# Fitting a nanobody to RQC P-site tRNA stabilizing factor

The chosen site on the bacterial RQC P-site tRNA stabilizing factor sets lysines and arginines beside exposed hydrocarbon. A binder must find partners for charged groups that are comfortable in water while also covering the greasy surface next door. Here a nanobody is edited against that site, and each mutant is made from and compared with the best design so far, the working design. All structures and outcomes are computed predictions, untested by experiment.

Target sequence: MRLDKYLKVSRIIKRRTIANELCDAKHVSVNGKVQRASYDVKEGDVIEIRMGERIIKVQVLNVLEHATKVNANEMYKPL

Starting nanobody: QVQLVESGGGLAKPGGSLRLSCVATGTVSNIKDMGWYRQAPGKDRELVAEIVLGAYKVYADSVKGRFTISRDDAKNAVYLQMSDLKSEDTAVYYCNIVLNLGSRDRGEQYDYWGQGTRVTVSS

The predicted pose of the binder on its target:
């Protein structure tokens, strides 16, 4: 699954276009490396979203093509 | 419970300015996103501006360079400074706040919407 789609489906980012923009602006790293929106997300990946001094860090638990409001939180765990 | 109180709408002439305000009251914690949407007659609601994940500012292309979003964390408030207003900016403007109720175990995101404030831009 593309990184921008994963961020949207997991509801970490509300809109896919915003997730894509954050990736293009180099705010998103996977396993310590800045990644493009097209990066293929894998279980166990550590995703970091850098917002100036704020860092949002999660570990990928599941990659679900379709997530409800309830099960979207099961796709990752906060670190 | 969270309630959103919007203000600042009204009538403006082309080239004019308005400042919208939205204050969240109640048990407000863990604000994930806060922003403004608008809906013109006969159109779908569209994003105008949003502060994503507490920090990243996003604007619709149609308002870039004319509108500025800002926040006041002490008041749980979000503002939209609208400048160089155009007739196509005529719409009902809605405040939106997303709370993240997530935990290490599980949680849900909750959207709260204001009642809307009308902005009319007419020559």
């Amino acid at each position: 699954m593309r990184l921008d789609k994963y961020l949207k489906v997991s509801r970490i980012i509300k809109r896919r276009t915003i997730a894509n923009e954050l990736c293009d602006a180099k705010h998103v790293s996977v396993n310590g490396k800045v990644q493009r929106a097209s990066y293929d997300v894998k279980e166990g990946d550590v995703i970091e979203i850098r917002m100036g001094e704020r860092i949002i860090k999660v570990q990928v638990l599941n990659v679900l093509e379709h997530a409800t409001k309830v099960n979207a939180n099961e796709m990752y765990k906060p670190l | 419970q969270v309630q959103l109180v919007e203000s600042g709408g009204g009538l403006a002439k082309p080239g004019g300015s308005l400042r919208l305000s939205c204050v969240a009251t109640g048990t407000v914690s863990n604000i994930k996103d806060m922003g403004w949407y608008r809906q013109a007659p006969g159109k779908d609601r569209e994003l105008v501006a949003e502060i994503v994940l507490g920090a990243y500012k996003v604007y619709a292309d149609s308002v870039k360079g004319r509108f500025t979003i800002s926040r006041d964390d002490a008041k749980n408030a979000v503002y939209l400074q609208m400048s160089d207003l155009k007739s196509e900016d005529t719409a009902v403007y809605y405040c939106n706040i997303v709370l993240n109720l997530g935990s290490r175990d599980r949680g849900e995101q909750y959207d709260y919407w204001g009642q809307g404030t009308r902005v009319t831009v007419s020559s």

Numbering runs sequentially along each chain and follows no antibody scheme.

## Y56I

The binder's Y56, in CDR2, lies against target E21 and L22 and hydrogen-bonds to E21. Basically, Y56I pushes predicted binding downward. The mutant cannot be placed reliably, but isoleucine has neither tyrosine's reach nor its hydroxyl, and either loss could matter.

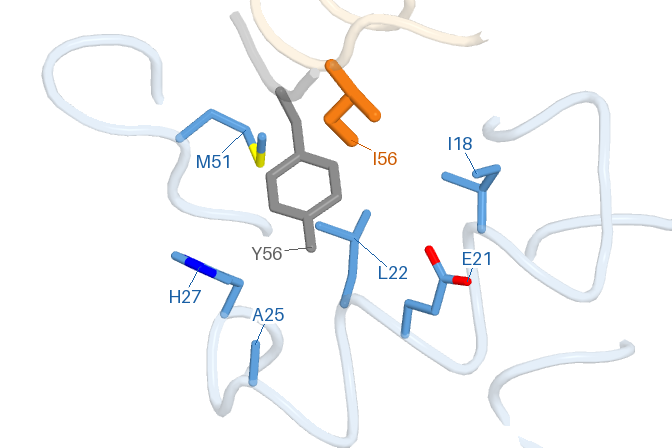
Y56I near target I18, E21 and L22, with the old side chain gray, the new one orange and target residues blue. Each close-up shows one of several predicted models, with close polar atoms joined by dashes; the text follows the consensus of the predictions, so the two can differ.

## D111F

D111, in the binder's CDR3, forms a salt bridge with target K14. The predicted interaction between the target and the D111F mutant suffers badly. No dependable pose emerges. A bulky neutral ring probably suits this cationic spot poorly.

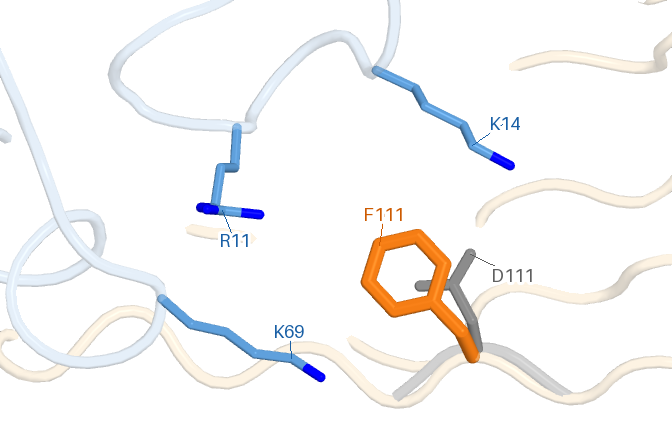
D111F, overlaid on the earlier pose, near target R11, K14 and K69.

## K32Y/L53Y/G107R

Binder K32 touches target I12 and hydrogen-bonds to its backbone, L53 nestles among target I13, I49, M51 and I56, and the backbone of G107 bonds to target N73. With K32Y/L53Y/G107R, predicted binding suffers. The pose is uncertain and no edit can be singled out, though tyrosine may crowd the leucine's niche.

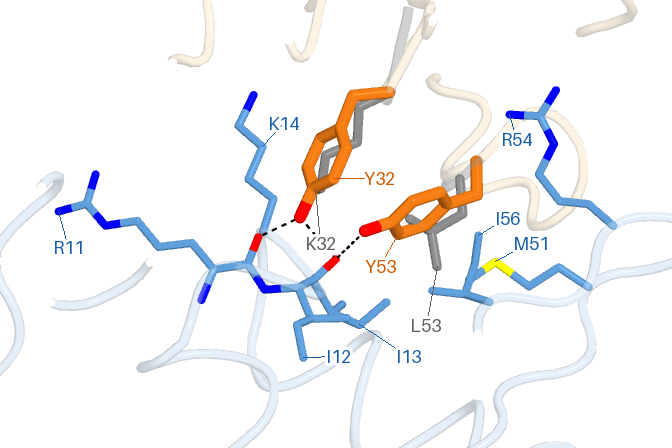
L53Y and K32Y near target I12, I13, M51 and I56.

## V58L/N96D/G107Q

Binder V58 rests against target I18, while N96 and the G107 backbone hydrogen-bond to target K14 and N73, respectively. Compared with the working design, this mutant shows a large loss of predicted affinity. Aspartate near a lysine looks attractive on paper, but without a trustworthy pose the loss goes unexplained.

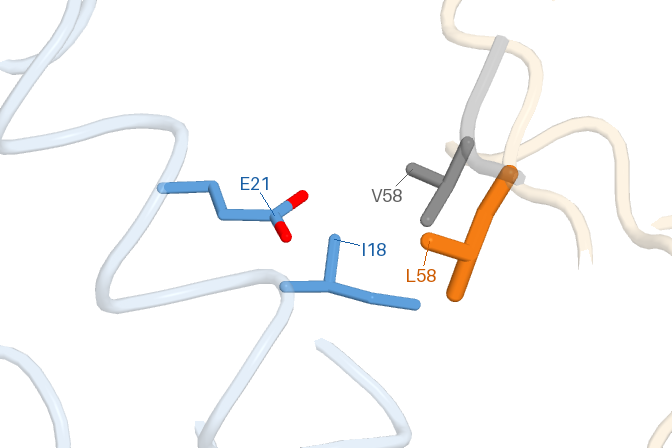
V58L near target I18 and E21.

## G107A

G107, in the binder's CDR3, meets target N73 through its backbone alone. Swapping in G107A leaves the nanobody a stronger predicted binder, and this becomes the working design. Alanine keeps the hydrogen bond and adds contact with target Y76. Its methyl group may also steady the loop. Elsewhere, binder Y56 stops leaning on target E21, and binder R71 approaches the like-charged target R54.

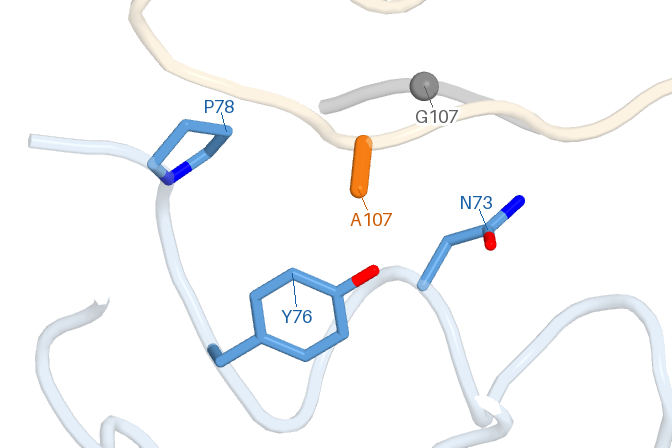
G107A near target N73, Y76 and P78, with the old binder overlaid on the new pose.

## G54N/V98P/S103G

Binder G54, V98 and S103 only graze target R54, K14 and P78, respectively. With the working design as the baseline, these edits sharply lower predicted affinity. No reliable pose is found, and such faint original contacts explain little. Every edit adds or removes a glycine or proline, so altered loop shape is a plausible cause.

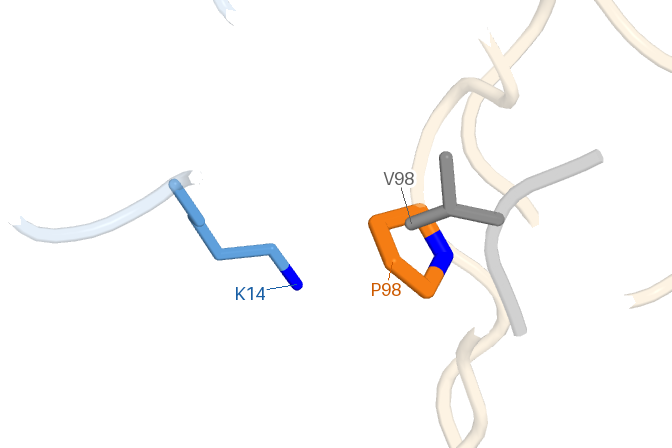
V98P, overlaid on the earlier pose, near target K14.

## L53D/V58I

Binder L53 sits in the hydrophobic cluster around target I13, I49 and I56, and V58 touches target I18. L53D/V58I pushes predicted binding far downward. The mutant has no convincing placement. Burying a carboxylate among hydrocarbons is costly, which makes L53D the likelier cause, although it is not tested alone.

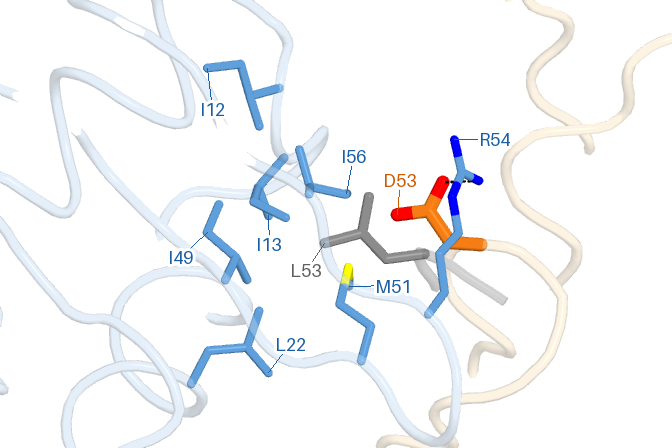
L53D near target I13, I49, M51 and I56.

## K32Y/A55F/V98Y

Binder K32 bonds to the backbone of target I12, A55 touches target M51, and V98 brushes target K14. The predicted interaction benefits greatly from K32Y/A55F/V98Y, and all three edits enter the working design.

The pose shifts. Binder F55 spreads across target L22, H27, I49 and M51, while Y98 lies along target R11 and K14 and hydrogen-bonds to the R11 backbone. Binder Y32 finds no lasting partner, but N100 takes over the bond to target I12 and I31 reaches target I56. Binder A107 gives up its contacts with target N73 and Y76. The rings at 55 and 98 probably cover surface that smaller residues left open, though the credit cannot be divided.

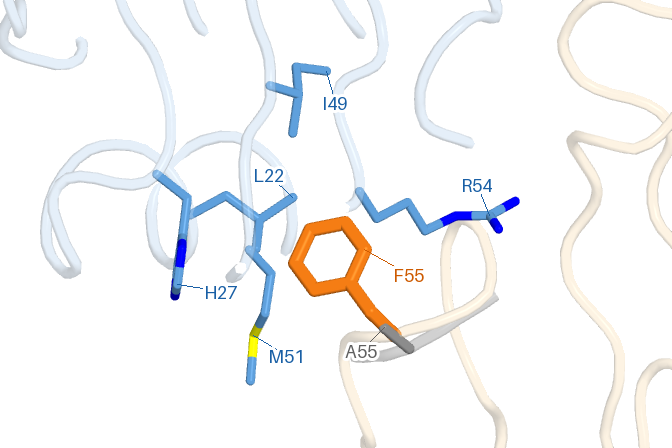
A55F near target L22, H27, I49 and M51.

## Y56D/N100I/R104N

Binder Y56 touches target I18 and L22 and bonds to E21, N100 bonds to the backbone of target I12 and to Y76, and R104 bonds to target N73. On the matter of these edits, predicted binding suffers severely. The pose is unresolved. Aspartate could repel target E21, and isoleucine cannot make side-chain hydrogen bonds, so several causes are possible.

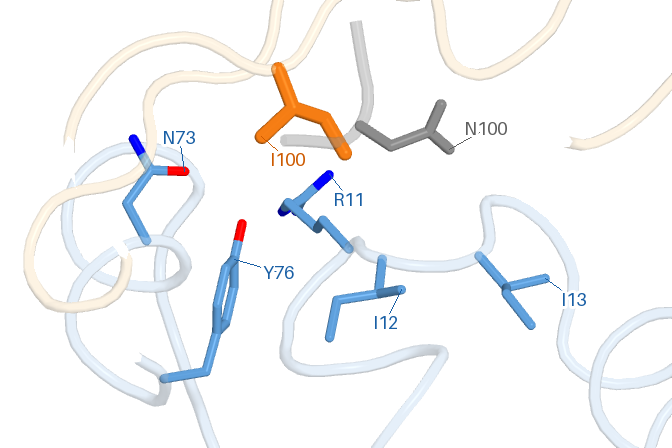
N100I, overlaid on the earlier pose, near target I12, N73 and Y76.

## F55A/K57I/Y98V

Binder F55 covers the patch around target L22 and M51, Y98 lies along target R11 and K14, and K57 has no regular partner. Relative to the working design, this mutant loses predicted affinity. In a shifted pose, A55 keeps only target M51, V98 hardly reaches target K14, and binder I57 contributes no stable contact. Since Y32 is retained, the result suggests that one or both of the removed rings drove the earlier gain.

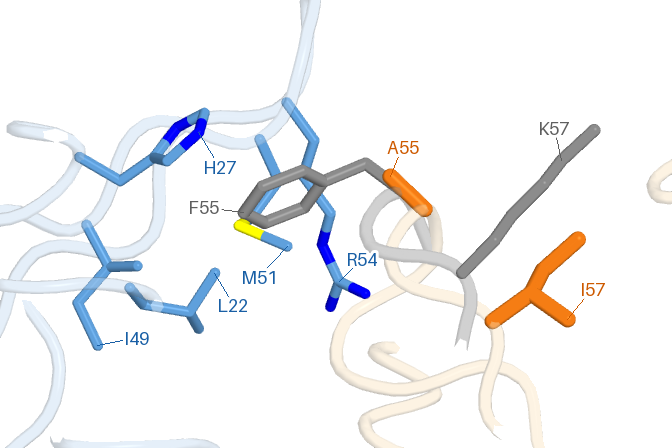
F55A and K57I near target L22, H27, I49 and M51.

## N30W/Y98S/A107I

The backbone of binder N30 bonds to target R54, Y98 bonds to the target R11 backbone, and A107 skims target K69 and N73. These edits leave the nanobody a much weaker predicted binder. The pose moves, with W30 against target R54 and I107 against target P78. Serine at 98 scarcely meets target K14, and binder Y37 loses its bond to that lysine. The new packing apparently cannot repay these losses.

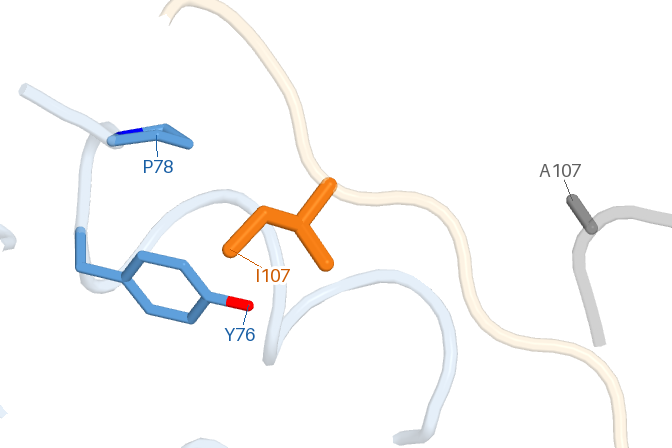
A107I near target Y76 and P78, with the old binder overlaid on the new pose.

## L101I/E108D

In the binder's CDR3, L101 touches target V58 and Y76, and E108 lies against target K69. Measured against the working design, L101I/E108D raises predicted affinity, and both edits are carried forward. Binder I101 now contacts target I12, Y76 and P78, while D108 stays beside target K69. Isoleucine's earlier branch point may fit this surface better, though the shorter acid could also contribute.

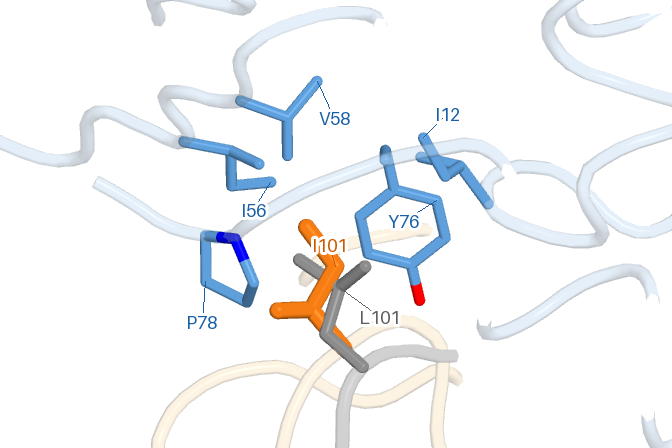
L101I near target I12, V58, Y76 and P78.

## N30I/D33E/Y110E

Binder N30 and D33 lightly touch target R54 and K14, respectively, while Y110 lies against target R11 and K69 and bonds to the K69 backbone. Basically, these edits drive predicted binding steeply downward. E110 gains a salt bridge to target K69, E33 bonds to the target K14 backbone, and I30 grazes target M51 and I56. However, the pose shifts and binder Y37 loses its bonds to target K14 and R15. The new polar contacts seem a poor exchange for the established ones.

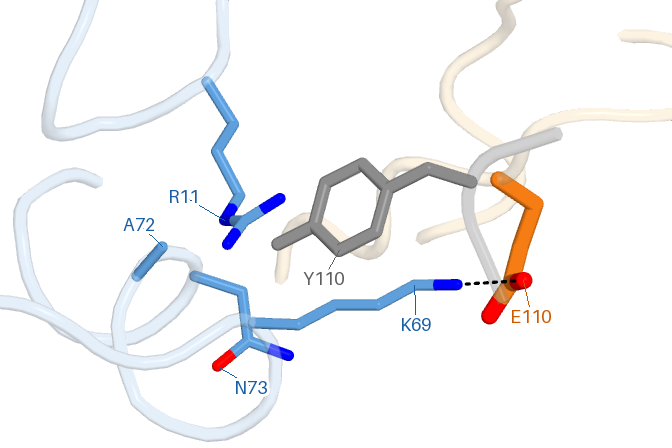
Y110E near target R11, K69 and N73.

## L53Q/F55W

Binder L53 contacts target I13, I49 and I56, and F55 contacts target L22, H27 and M51. The predicted interaction with the L53Q/F55W mutant suffers greatly. W55 bonds to target H27 and reaches E21 and A25 but leaves M51, while Q53 abandons the isoleucines for target R54. Binder Y56 and V58 also lose packing. Polarity at 53, bulk at 55, or both probably disturb the fit of CDR2.

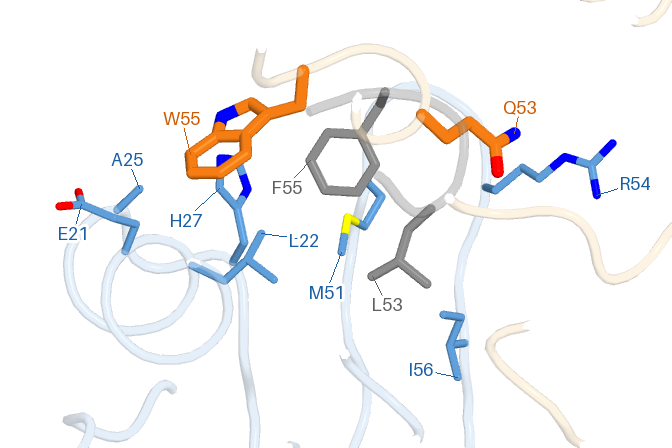
F55W and L53Q near target L22, H27, M51 and R54.

## Y56F/A107G

Binder Y56 touches target I18 and L22 and bonds to E21. A107 now touches target V70, and its backbone again bonds to target N73. Under Y56F/A107G, predicted binding suffers heavily. F56 keeps the packing but cannot make the hydrogen bond, G107 retains only glancing contacts, and binder R104 loses its bond to target N73. Both the hydroxyl and the methyl group may matter, consistent with the earlier single edits at these positions.

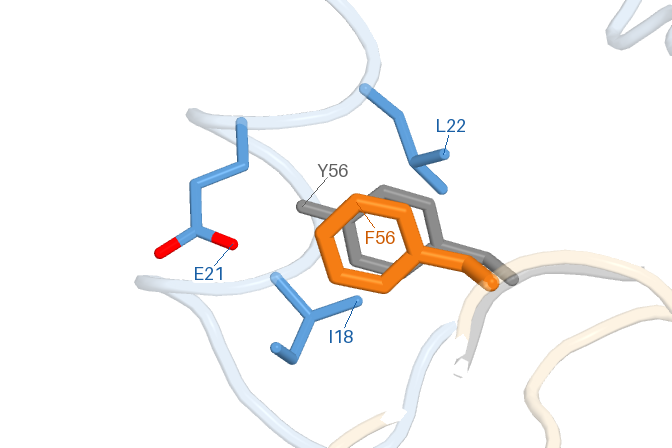
Y56F near target I18, E21 and L22.

## I101E

Binder I101 sits against target I12, Y76 and P78. In comparison with the working design, I101E shows a large loss of predicted affinity. Glutamate makes no persistent target contact, and the bonds from binder Y37 to target K14 and from binder R104 to target N73 disappear. This largely nonpolar patch probably offers a carboxylate nothing in return for shedding its water.

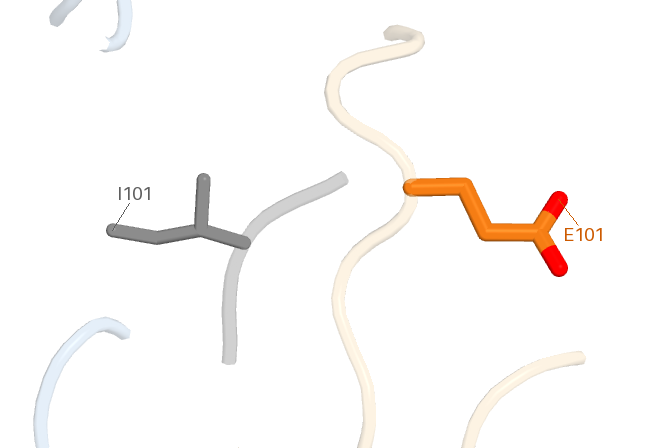
I101E, with the old binder overlaid on the new pose and no target residue close enough to be drawn.

## Y56L/I101F

Binder Y56 spans target I18, E21 and L22, and I101 touches target I12, Y76 and P78. Swapping in Y56L/I101F gives a weaker predicted binder. L56 keeps only target L22, whereas F101 reaches target I12, I56, V58 and Y76. Binder R104 and Y110 lose hydrogen bonds. The reduced contact at 56 may be responsible, or the larger ring at 101 may nudge CDR3 out of register.

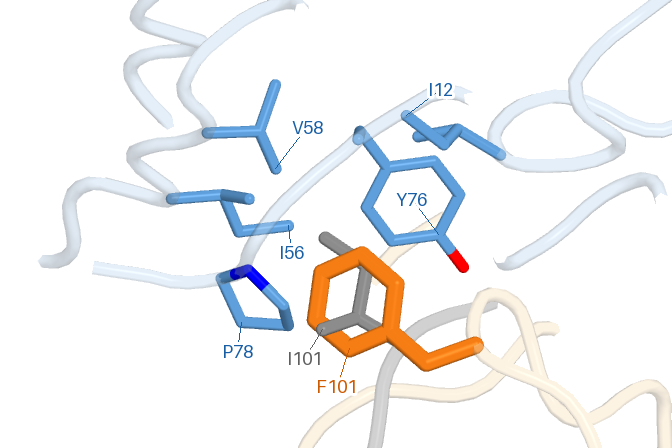
I101F near target I12, I56, V58 and Y76.

## D33S/F55E/Y98D

Binder D33 brushes target K14, F55 covers target L22, H27 and M51, and Y98 lies along target K14 and bonds to the R11 backbone. Against the working design, these edits greatly lower predicted affinity. The pose shifts, S33 has no consistent contact, and E55 keeps only target M51. D98 forms a salt bridge with target K14, but binder Y37 loses its bonds to K14 and R15. Charge pairing seems unable to replace the aromatic coverage.

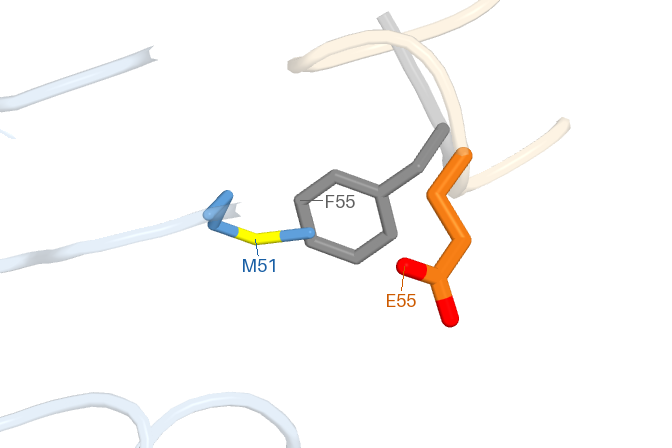
F55E near target M51, with the old binder overlaid on the new pose.

## G54S/Y98W/D111T

Binder G54 and D111 now only graze target R54 and K14, respectively, while Y98 engages target R11 and K14. G54S/Y98W/D111T pushes predicted binding far downward. No credible pose is available to explain why. Tryptophan may be too large, the loop may need its glycine, or the aspartate's charge may count even without close contact.

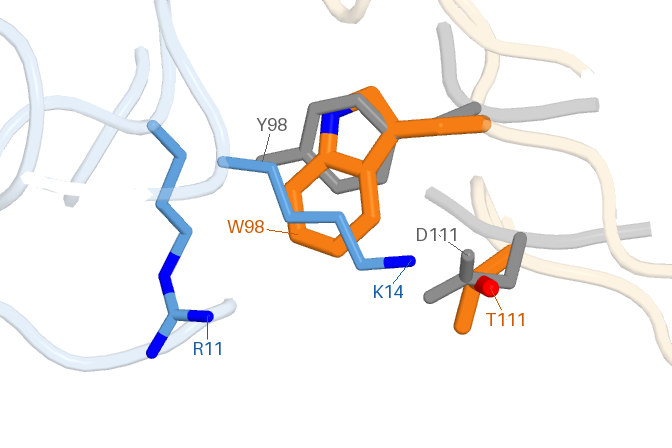
Y98W and D111T near target R11 and K14.

## What this target wants from a binder

The best design overall carries K32Y/A55F/V98Y/L101I/G107A/E108D. It is predicted to bind far better than the starting nanobody, with a confidently modelled interface.

Final sequence: QVQLVESGGGLAKPGGSLRLSCVATGTVSNIYDMGWYRQAPGKDRELVAEIVLGFYKVYADSVKGRFTISRDDAKNAVYLQMSDLKSEDTAVYYCNIYLNIGSRDRADQYDYWGQGTRVTVSS

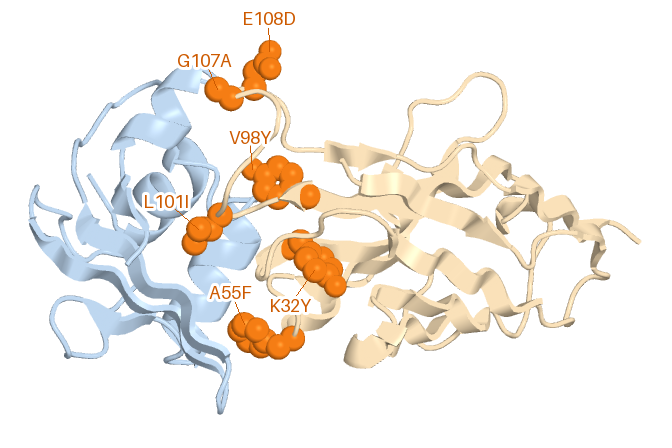
The final complex, with the target pale blue, the binder pale orange and side chains that differ from the start shown as orange spheres.

The predictions favor hydrophobic side chains of well-matched size on the target's nonpolar surface. In the binder's CDR2, that means leucine at 53 for target I13, I49 and I56, phenylalanine at 55 for target L22, H27 and M51, and tyrosine at 56 to cover target I18 and L22 while bonding to E21. In CDR3, it means isoleucine at 101 for target I12, Y76 and P78, and a small alanine at 107 near target N73.

At the basic loop, the predictions favor keeping binder Y37, E50 and N96 as polar partners for target K14, with Y37 and E50 also serving R15, and retaining D111 nearby. Tyrosines at binder positions 98 and 110 and asparagine at 100 combine packing with hydrogen bonds to the target backbone.

They disfavor charge on the hydrophobic patches, loss of the tyrosine at 56, and trading aromatic contacts for salt bridges merely because the target is basic. Most of these preferences come from combined edits. The firmest, each tested alone, are alanine over glycine at binder position 107, tyrosine over isoleucine at 56, aspartate over phenylalanine at 111, and isoleucine over glutamate at 101.